# Side-chain changes in a minibinder against a bacterial phosphotyrosine phosphatase domain

The target was a bacterial protein containing a phosphotyrosine protein phosphatase I domain. The site lay mostly on its loops, where basic side chains surround a patch of proline and aromatic residues.

Target sequence: MSKVFVFACTGNIGRSPLAAAVARRRLAEALGISETDLAGNGIEVTSVGTHAPPRFRAARFAIAAGDEVGVDLRSHRSRRMNRKLAETVTRVYCMEQGQVEHLVAKYPVLEGKVEMLRPDGEPVPDPRGKDLDFHREVRERIDEALGRRIPELVALVDDV

Starting binder, 69 residues: DEDDEKEEKFYKESQAIIDKEGVKLESNPELKPSVIIQLLYNYDKGFTMEQIEESIKEMKKILDAIYGN

In silico complex, binder last:
Amino acid sequence: MSKVFVFACTGNIGRSPLAAAVARRRLAEALGISETDLAGNGIEVTSVGTHAPPRFRAARFAIAAGDEVGVDLRSHRSRRMNRKLAETVTRVYCMEQGQVEHLVAKYPVLEGKVEMLRPDGEPVPDPRGKDLDFHREVRERIDEALGRRIPELVALVDDV
Amino acid sequence: DEDDEKEEKFYKESQAIIDKEGVKLESNPELKPSVIIQLLYNYDKGFTMEQIEESIKEMKKILDAIYGN
């Protein structure tokens, strides 16, 4: 049974591509496999935006912030959520509550599957238009949240 | 799928209008993604392509005022 984890923000050029990349690394580490083995184990980790332009690269400061922690976002291309993906989702993790509300309203099949990334319900602020230091702060909040989410993701991978 | 094709068509038509109206997006690297995001919000609200074109014309006036064009 495949498991599909989706990270969502608005533009899919900053927060959500970084979150997906960090989640892939952390989940693979927790499972004791390489990132390249996730797909062969039926695990997909990806990202979307609620209002993403199609096929844009990650923002330059998101790339730089990722580089600092060994995450390479250069192959990322932005996209919106779509019906085909929504129908396969195990969980979506959003940066802001408005994104949660938007996705459930647009794709009712996602009801019960969309949560805020941060378990405390606080948003991950939008770094668009901000400097590298702000992108670093956003990265740290994403990484902290993912550290707290990994046991849940592992449990979902193991669920029959 | 059909939704993906509609989004691609919307993007291409919007880009063509931006080019036709001479909207200068290279002044700030964050400008182009921000513009497209706003247009996608308007598309989701049910704006017709005519209304999108009017939005782009209004945007050009604002950007010209800000950047001195």

The binder's second helix lay across target T10, G11, I13, the H51 to F56 stretch and R128, while its first helix reached target P54, F56 and R80. All structures and binding effects described here were computed, not measured. Each design was made from the template, meaning the best design up to that point.

## D44S

Binder D44, in helix 2, hydrogen-bonded to target H51 and formed a salt bridge with target R80. What serine produced there was weaker predicted binding. The model could not place this design reliably, but a shorter, neutral side chain would presumably forfeit the salt bridge.

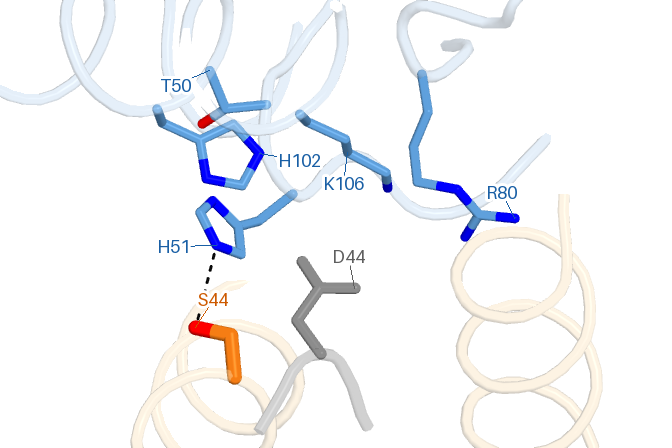
D44S near target H51 and R80, with the old side chain gray, the new one orange and target residues blue. These views use one predicted model apiece and draw its polar contacts as dashes; the text goes by what most predictions agree on, which may be fewer bonds.

## E30R

Binder E30, in helix 2, rested against target G129. With arginine in its place, the binder was predicted to bind worse. No trustworthy pose emerged, though a positive charge may have been unwelcome near target R60 and R128.

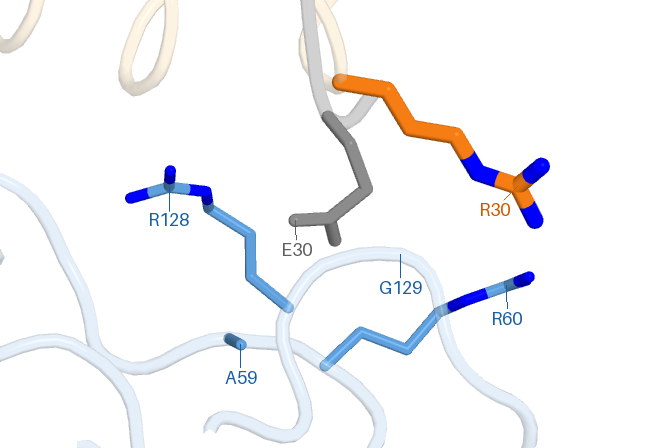
E30R with target R60, R128 and G129.

## Y41A

Binder Y41, also in helix 2, packed against target T10 and H51. Were it cut back to alanine, the prediction said, the result would be a loss of affinity. The docking was uncertain; a methyl group probably fell short of both partners.

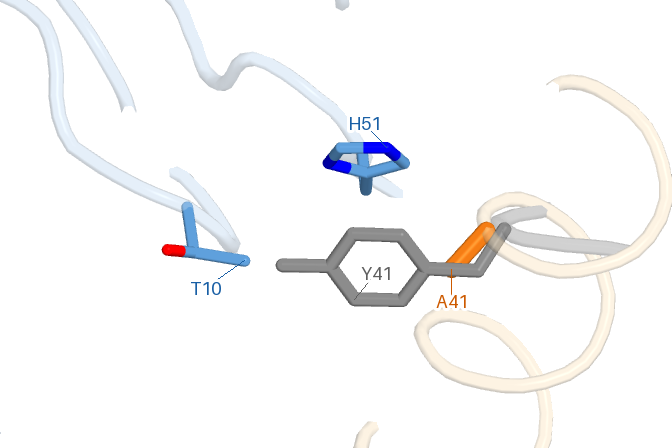
Y41A beside target T10 and H51.

## D1I

Binder D1, in the N-terminal loop, had no lasting contact with the target. Introducing isoleucine gave no real shift in predicted binding, and it was not kept. It only grazed target R83, apparently too lightly to matter.

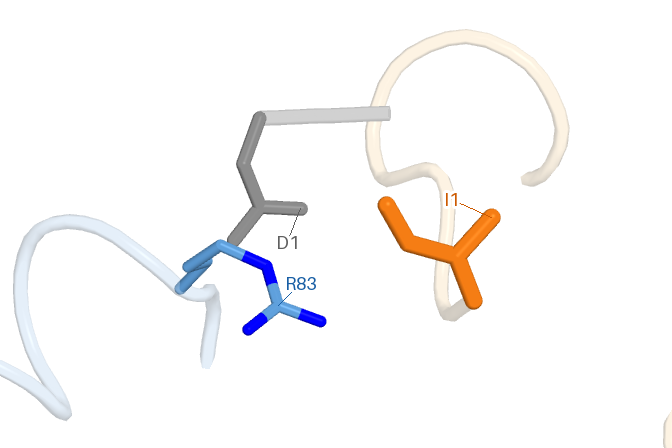
D1I near target R83, with the old binder laid onto the new pose.

## D3G

Binder D3, early in helix 1, also lacked a steady partner. The computation placed the glycine design about level with the template. Glycine made no regular contact either, which likely explains the tie, and the starting design remained the template.

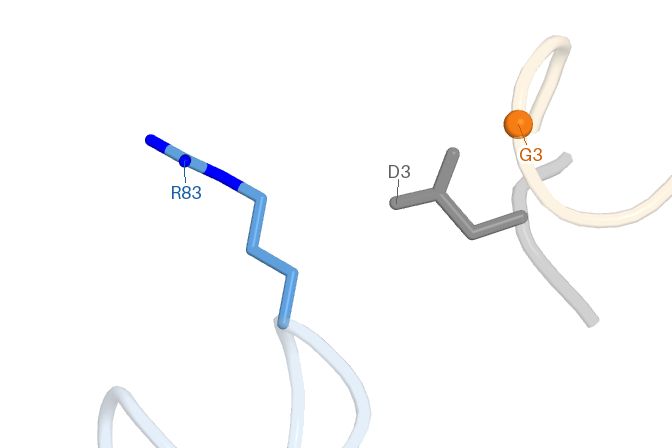
D3G with target R83.

## L40F

Binder L40, in helix 2, leaned on target H51. Against the template, the phenylalanine design was predicted to bind better. F40 kept that contact and also reached target R80. A broad, flat ring suits both histidine and arginine neighbours, which may account for the gain. L40F was carried forward.

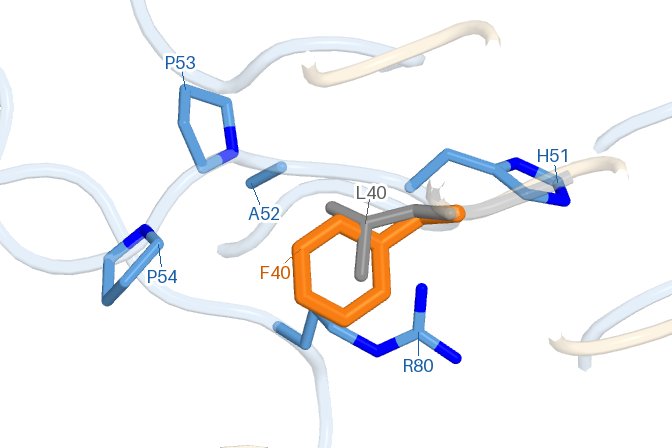
L40F among target H51, P53, P54 and R80.

## E30W

In the new template, binder E30 formed a salt bridge with target R60. What tryptophan produced was much weaker modelled binding, without a dependable pose. Taken with E30R, this suggested that the position needed its negative charge, lacked room for a large side chain, or both.

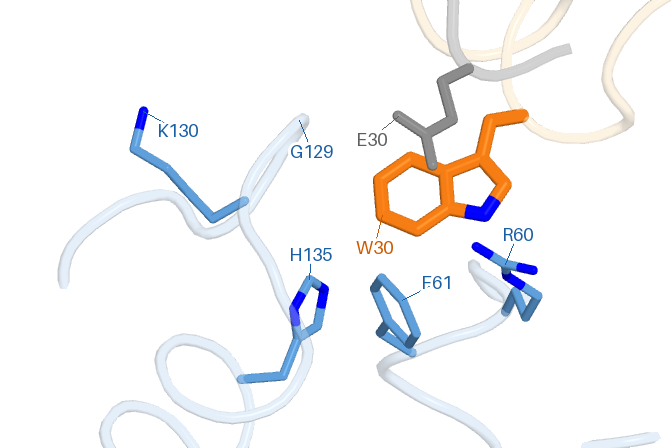
E30W near target R60, F61, G129 and K130.

## S34D

Binder S34, in helix 2, hydrogen-bonded to target R128. With aspartate in place, the binder was expected to bind about the same. D34 made a salt bridge to that arginine, perhaps offset by the higher cost of stripping water from a charged group. The template kept serine.

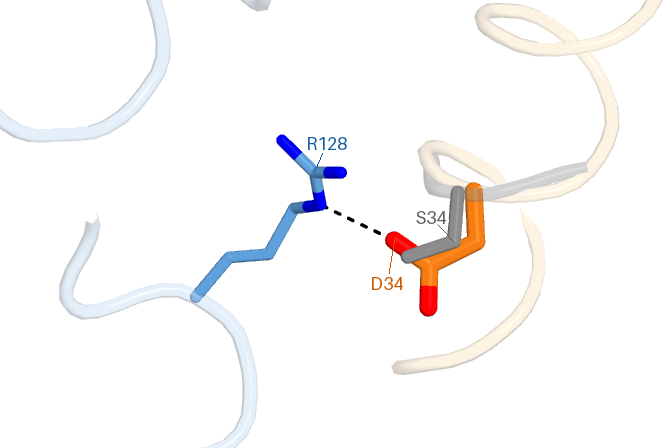
S34D beside target R128.

## Y41F

This change removed only the hydroxyl from binder Y41, which still lay against target T10 and H51. The predicted result was a large loss of binding. The model found no convincing placement, hinting that the polar tip mattered and that a ring alone was insufficient.

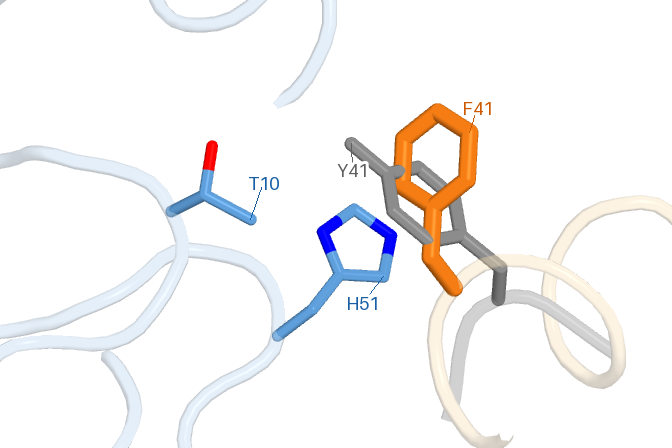
Y41F with target T10 and H51.

## Y41K

Here binder Y41 gave up its ring, and with it the aromatic surface facing target T10 and H51. Introducing lysine brought an improvement in predicted binding. K41 packed against target H51 but not T10. Binder D44 also gained packing against that histidine, while binder I37 lost its own.

Lysine and tyrosine both combine reach with a polar end, which alanine and phenylalanine do not, so that combination may be what counted. The contacts did not show clearly why lysine beat tyrosine. Y41K joined L40F in the template.

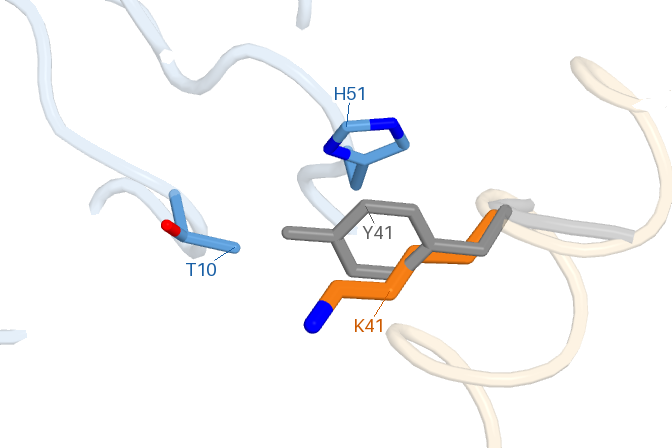
Y41K next to target T10 and H51.

## D44Q

Binder D44 now packed against and hydrogen-bonded to target H51, besides pairing with target R80. The prediction placed glutamine far below the template and left its pose unresolved. An amide can still hydrogen-bond, so the missing charge or added length was the likelier problem.

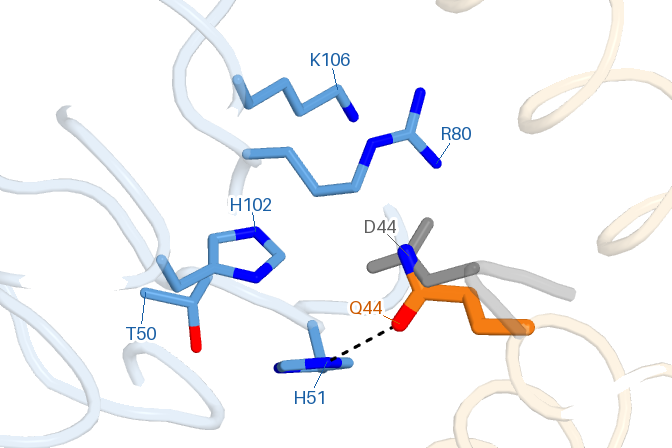
D44Q among target T50, H51 and R80.

## I36Q

Binder I36, in helix 2, sat against target P53. Compared with the template, the glutamine design came out far worse in predicted binding. Its contacts could not be read reliably, but a polar amide was probably a poor match for proline's nonpolar ring.

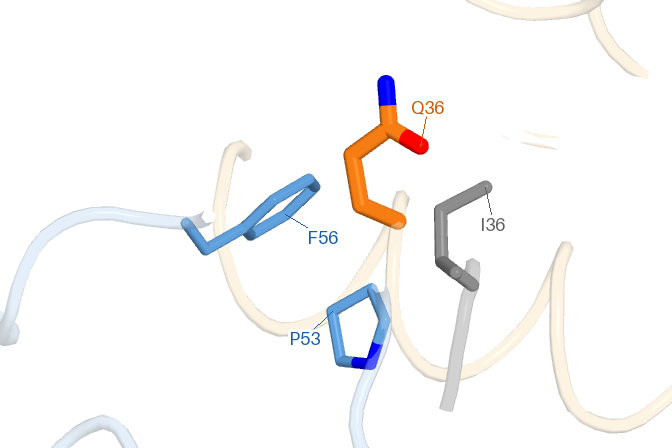
I36Q near target P53 and F56.

## I37F

Binder I37, in helix 2, nestled against target G11 and R128. What phenylalanine produced was a steep drop in computed binding. No clear docking remained, possibly because the larger, rigid ring could not fit so close to the target backbone.

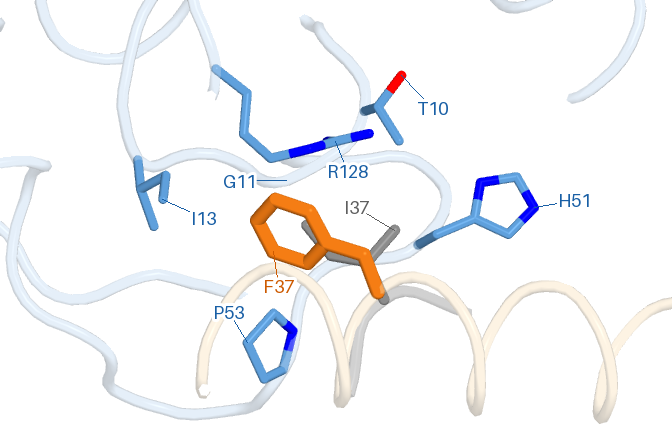
I37F with target G11, I13, H51 and R128.

## Y11R

Binder Y11, in helix 1, covered target P54 and F56. With arginine there, the binder was predicted to bind far worse, and its position on the target became uncertain. Putting a flexible cation where a ring had met a nonpolar patch was the likely cause.

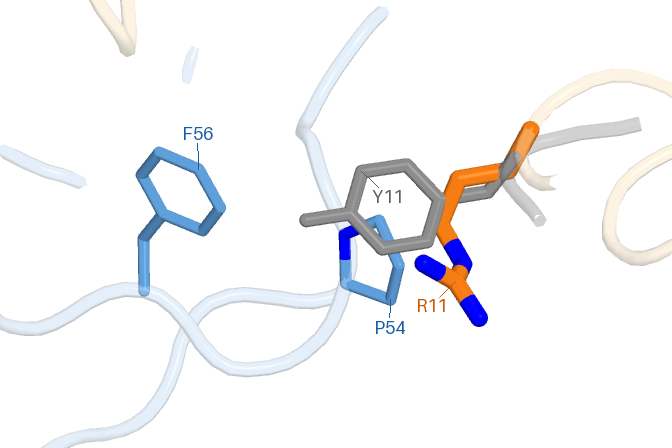
Y11R beside target P54 and F56.

## Y11F

This change kept the binder Y11 ring that met target P54 and F56 but dropped its hydroxyl. The modelled result was essentially no change in binding. F11 packed against target P54 alone, yet the ring seemed to supply most of what this position needed, unlike at binder position 41. Tyrosine stayed.

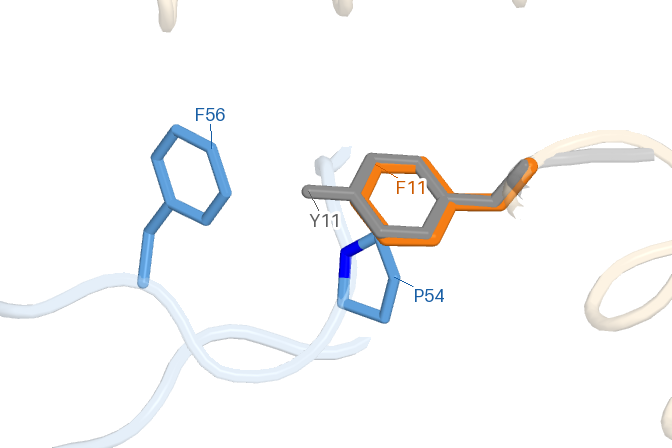
Y11F with target P54 and F56.

## D44V

Valine replaced binder D44, the partner of target H51 and R80. Introducing it gave a sharp decline in predicted binding and no credible pose. Its side chain can form neither a hydrogen bond nor a salt bridge. Serine, glutamine and valine all removed the carboxylate, the simplest explanation for their losses.

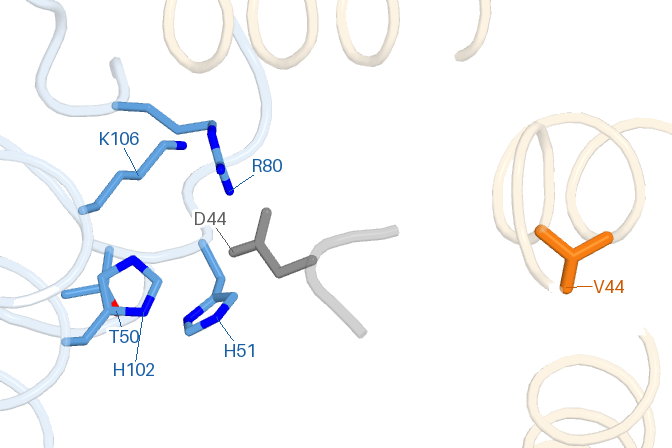
D44V laid onto the earlier design's pose, near target H51 and R80.

## T48S

Binder T48 lay in a loop without steady target contact. The computation put serine roughly level with the template, so it was not adopted. S48 also stayed clear of the target. Elsewhere, binder D3 gained a salt bridge to target R83 and binder D44 lost its packing against target H51, with no evident net effect.

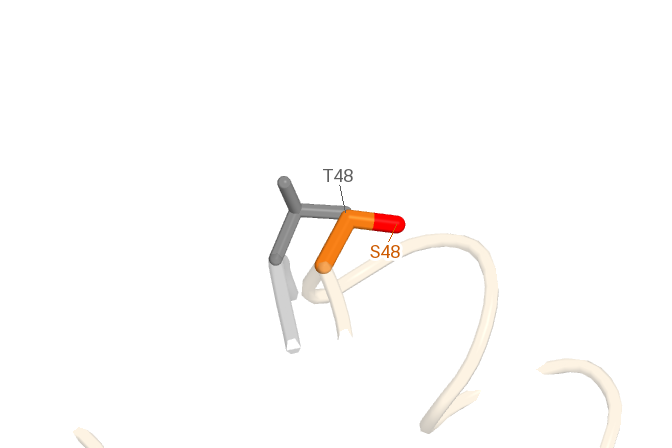
T48S, with no target residue close enough to draw.

## E7D

Binder E7, in helix 1, packed against target R80 and formed salt bridges with target R80 and K106. Against the template, the aspartate design was predicted to bind far better.

D7 itself kept only the salt bridge to target R80. However, binder D1 and D3 now packed against target N82, and D1 hydrogen-bonded to the backbone of target K84. The shorter acid may have drawn the start of helix 1 closer, a reminder to look beyond the changed residue. E7D entered the template.

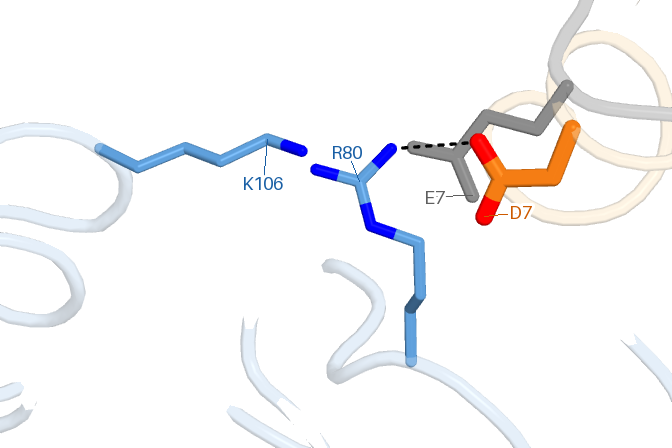
E7D with target R80 and K106.

## I36W

Binder I36 still touched target P53. What tryptophan produced was practically unaltered predicted binding, although W36 reached target F56 as well as P53. Alongside I36Q, this suggested that nonpolar character mattered more than size. Isoleucine was retained.

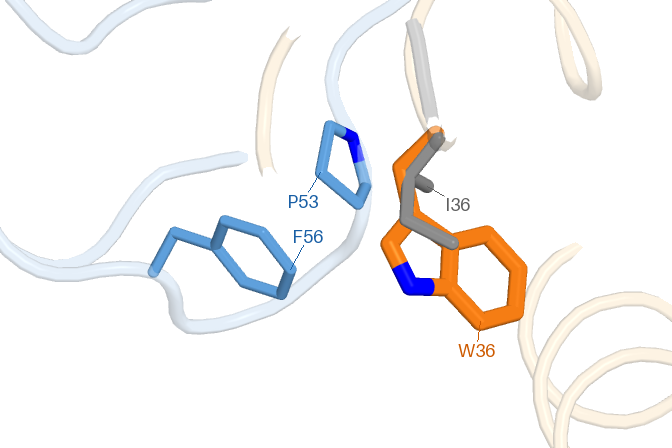
I36W beside target P53 and F56.

## The final design: E7D, L40F and Y41K

The best design carried these three changes and was predicted to bind far better than the start, with a confidently modelled interface.

Final sequence: DEDDEKDEKFYKESQAIIDKEGVKLESNPELKPSVIIQLFKNYDKGFTMEQIEESIKEMKKILDAIYGN

At its N-terminus, binder D1, D3 and D4 gathered around target N82. Binder D3 also hydrogen-bonded to target Y107 and the backbone of target R83, while binder E8 paired with target R55.

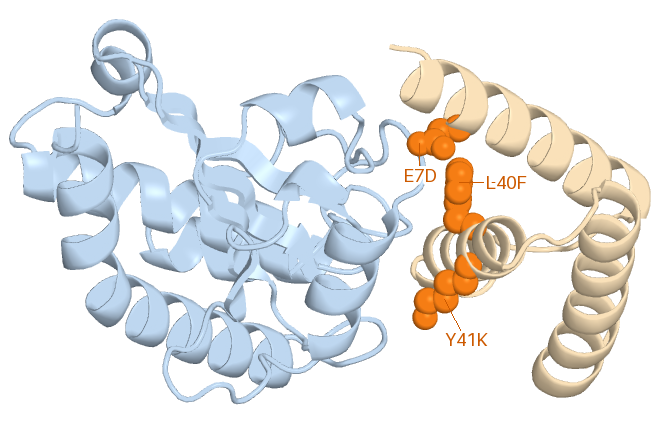
The final complex, with the target pale blue, the binder pale orange and the E7D, L40F and Y41K side chains as orange spheres.

## What this target wants from a binder

The predictions favored acids facing the target's arginines: binder D44 at target H51 and R80, the short D7 at target R80, and E30 near target R60. Serine or aspartate at binder position 34 served about equally against target R128.

Among those polar contacts they favored a nonpolar core. That meant an aromatic ring at binder position 11 over target P54, a hydrophobic residue at 36 on target P53, isoleucine at 37 by target G11, and phenylalanine at 40 against target H51 and R80. Binder position 41 did best with a long, polar-tipped side chain, especially lysine. Binder K32 and P33 packed against target F56 but were never varied.

The changes to avoid, by these predictions, were removing the acid at binder position 30 or 44, putting arginine at 11 or glutamine at 36, enlarging 37 to phenylalanine, and leaving 41 without a polar end.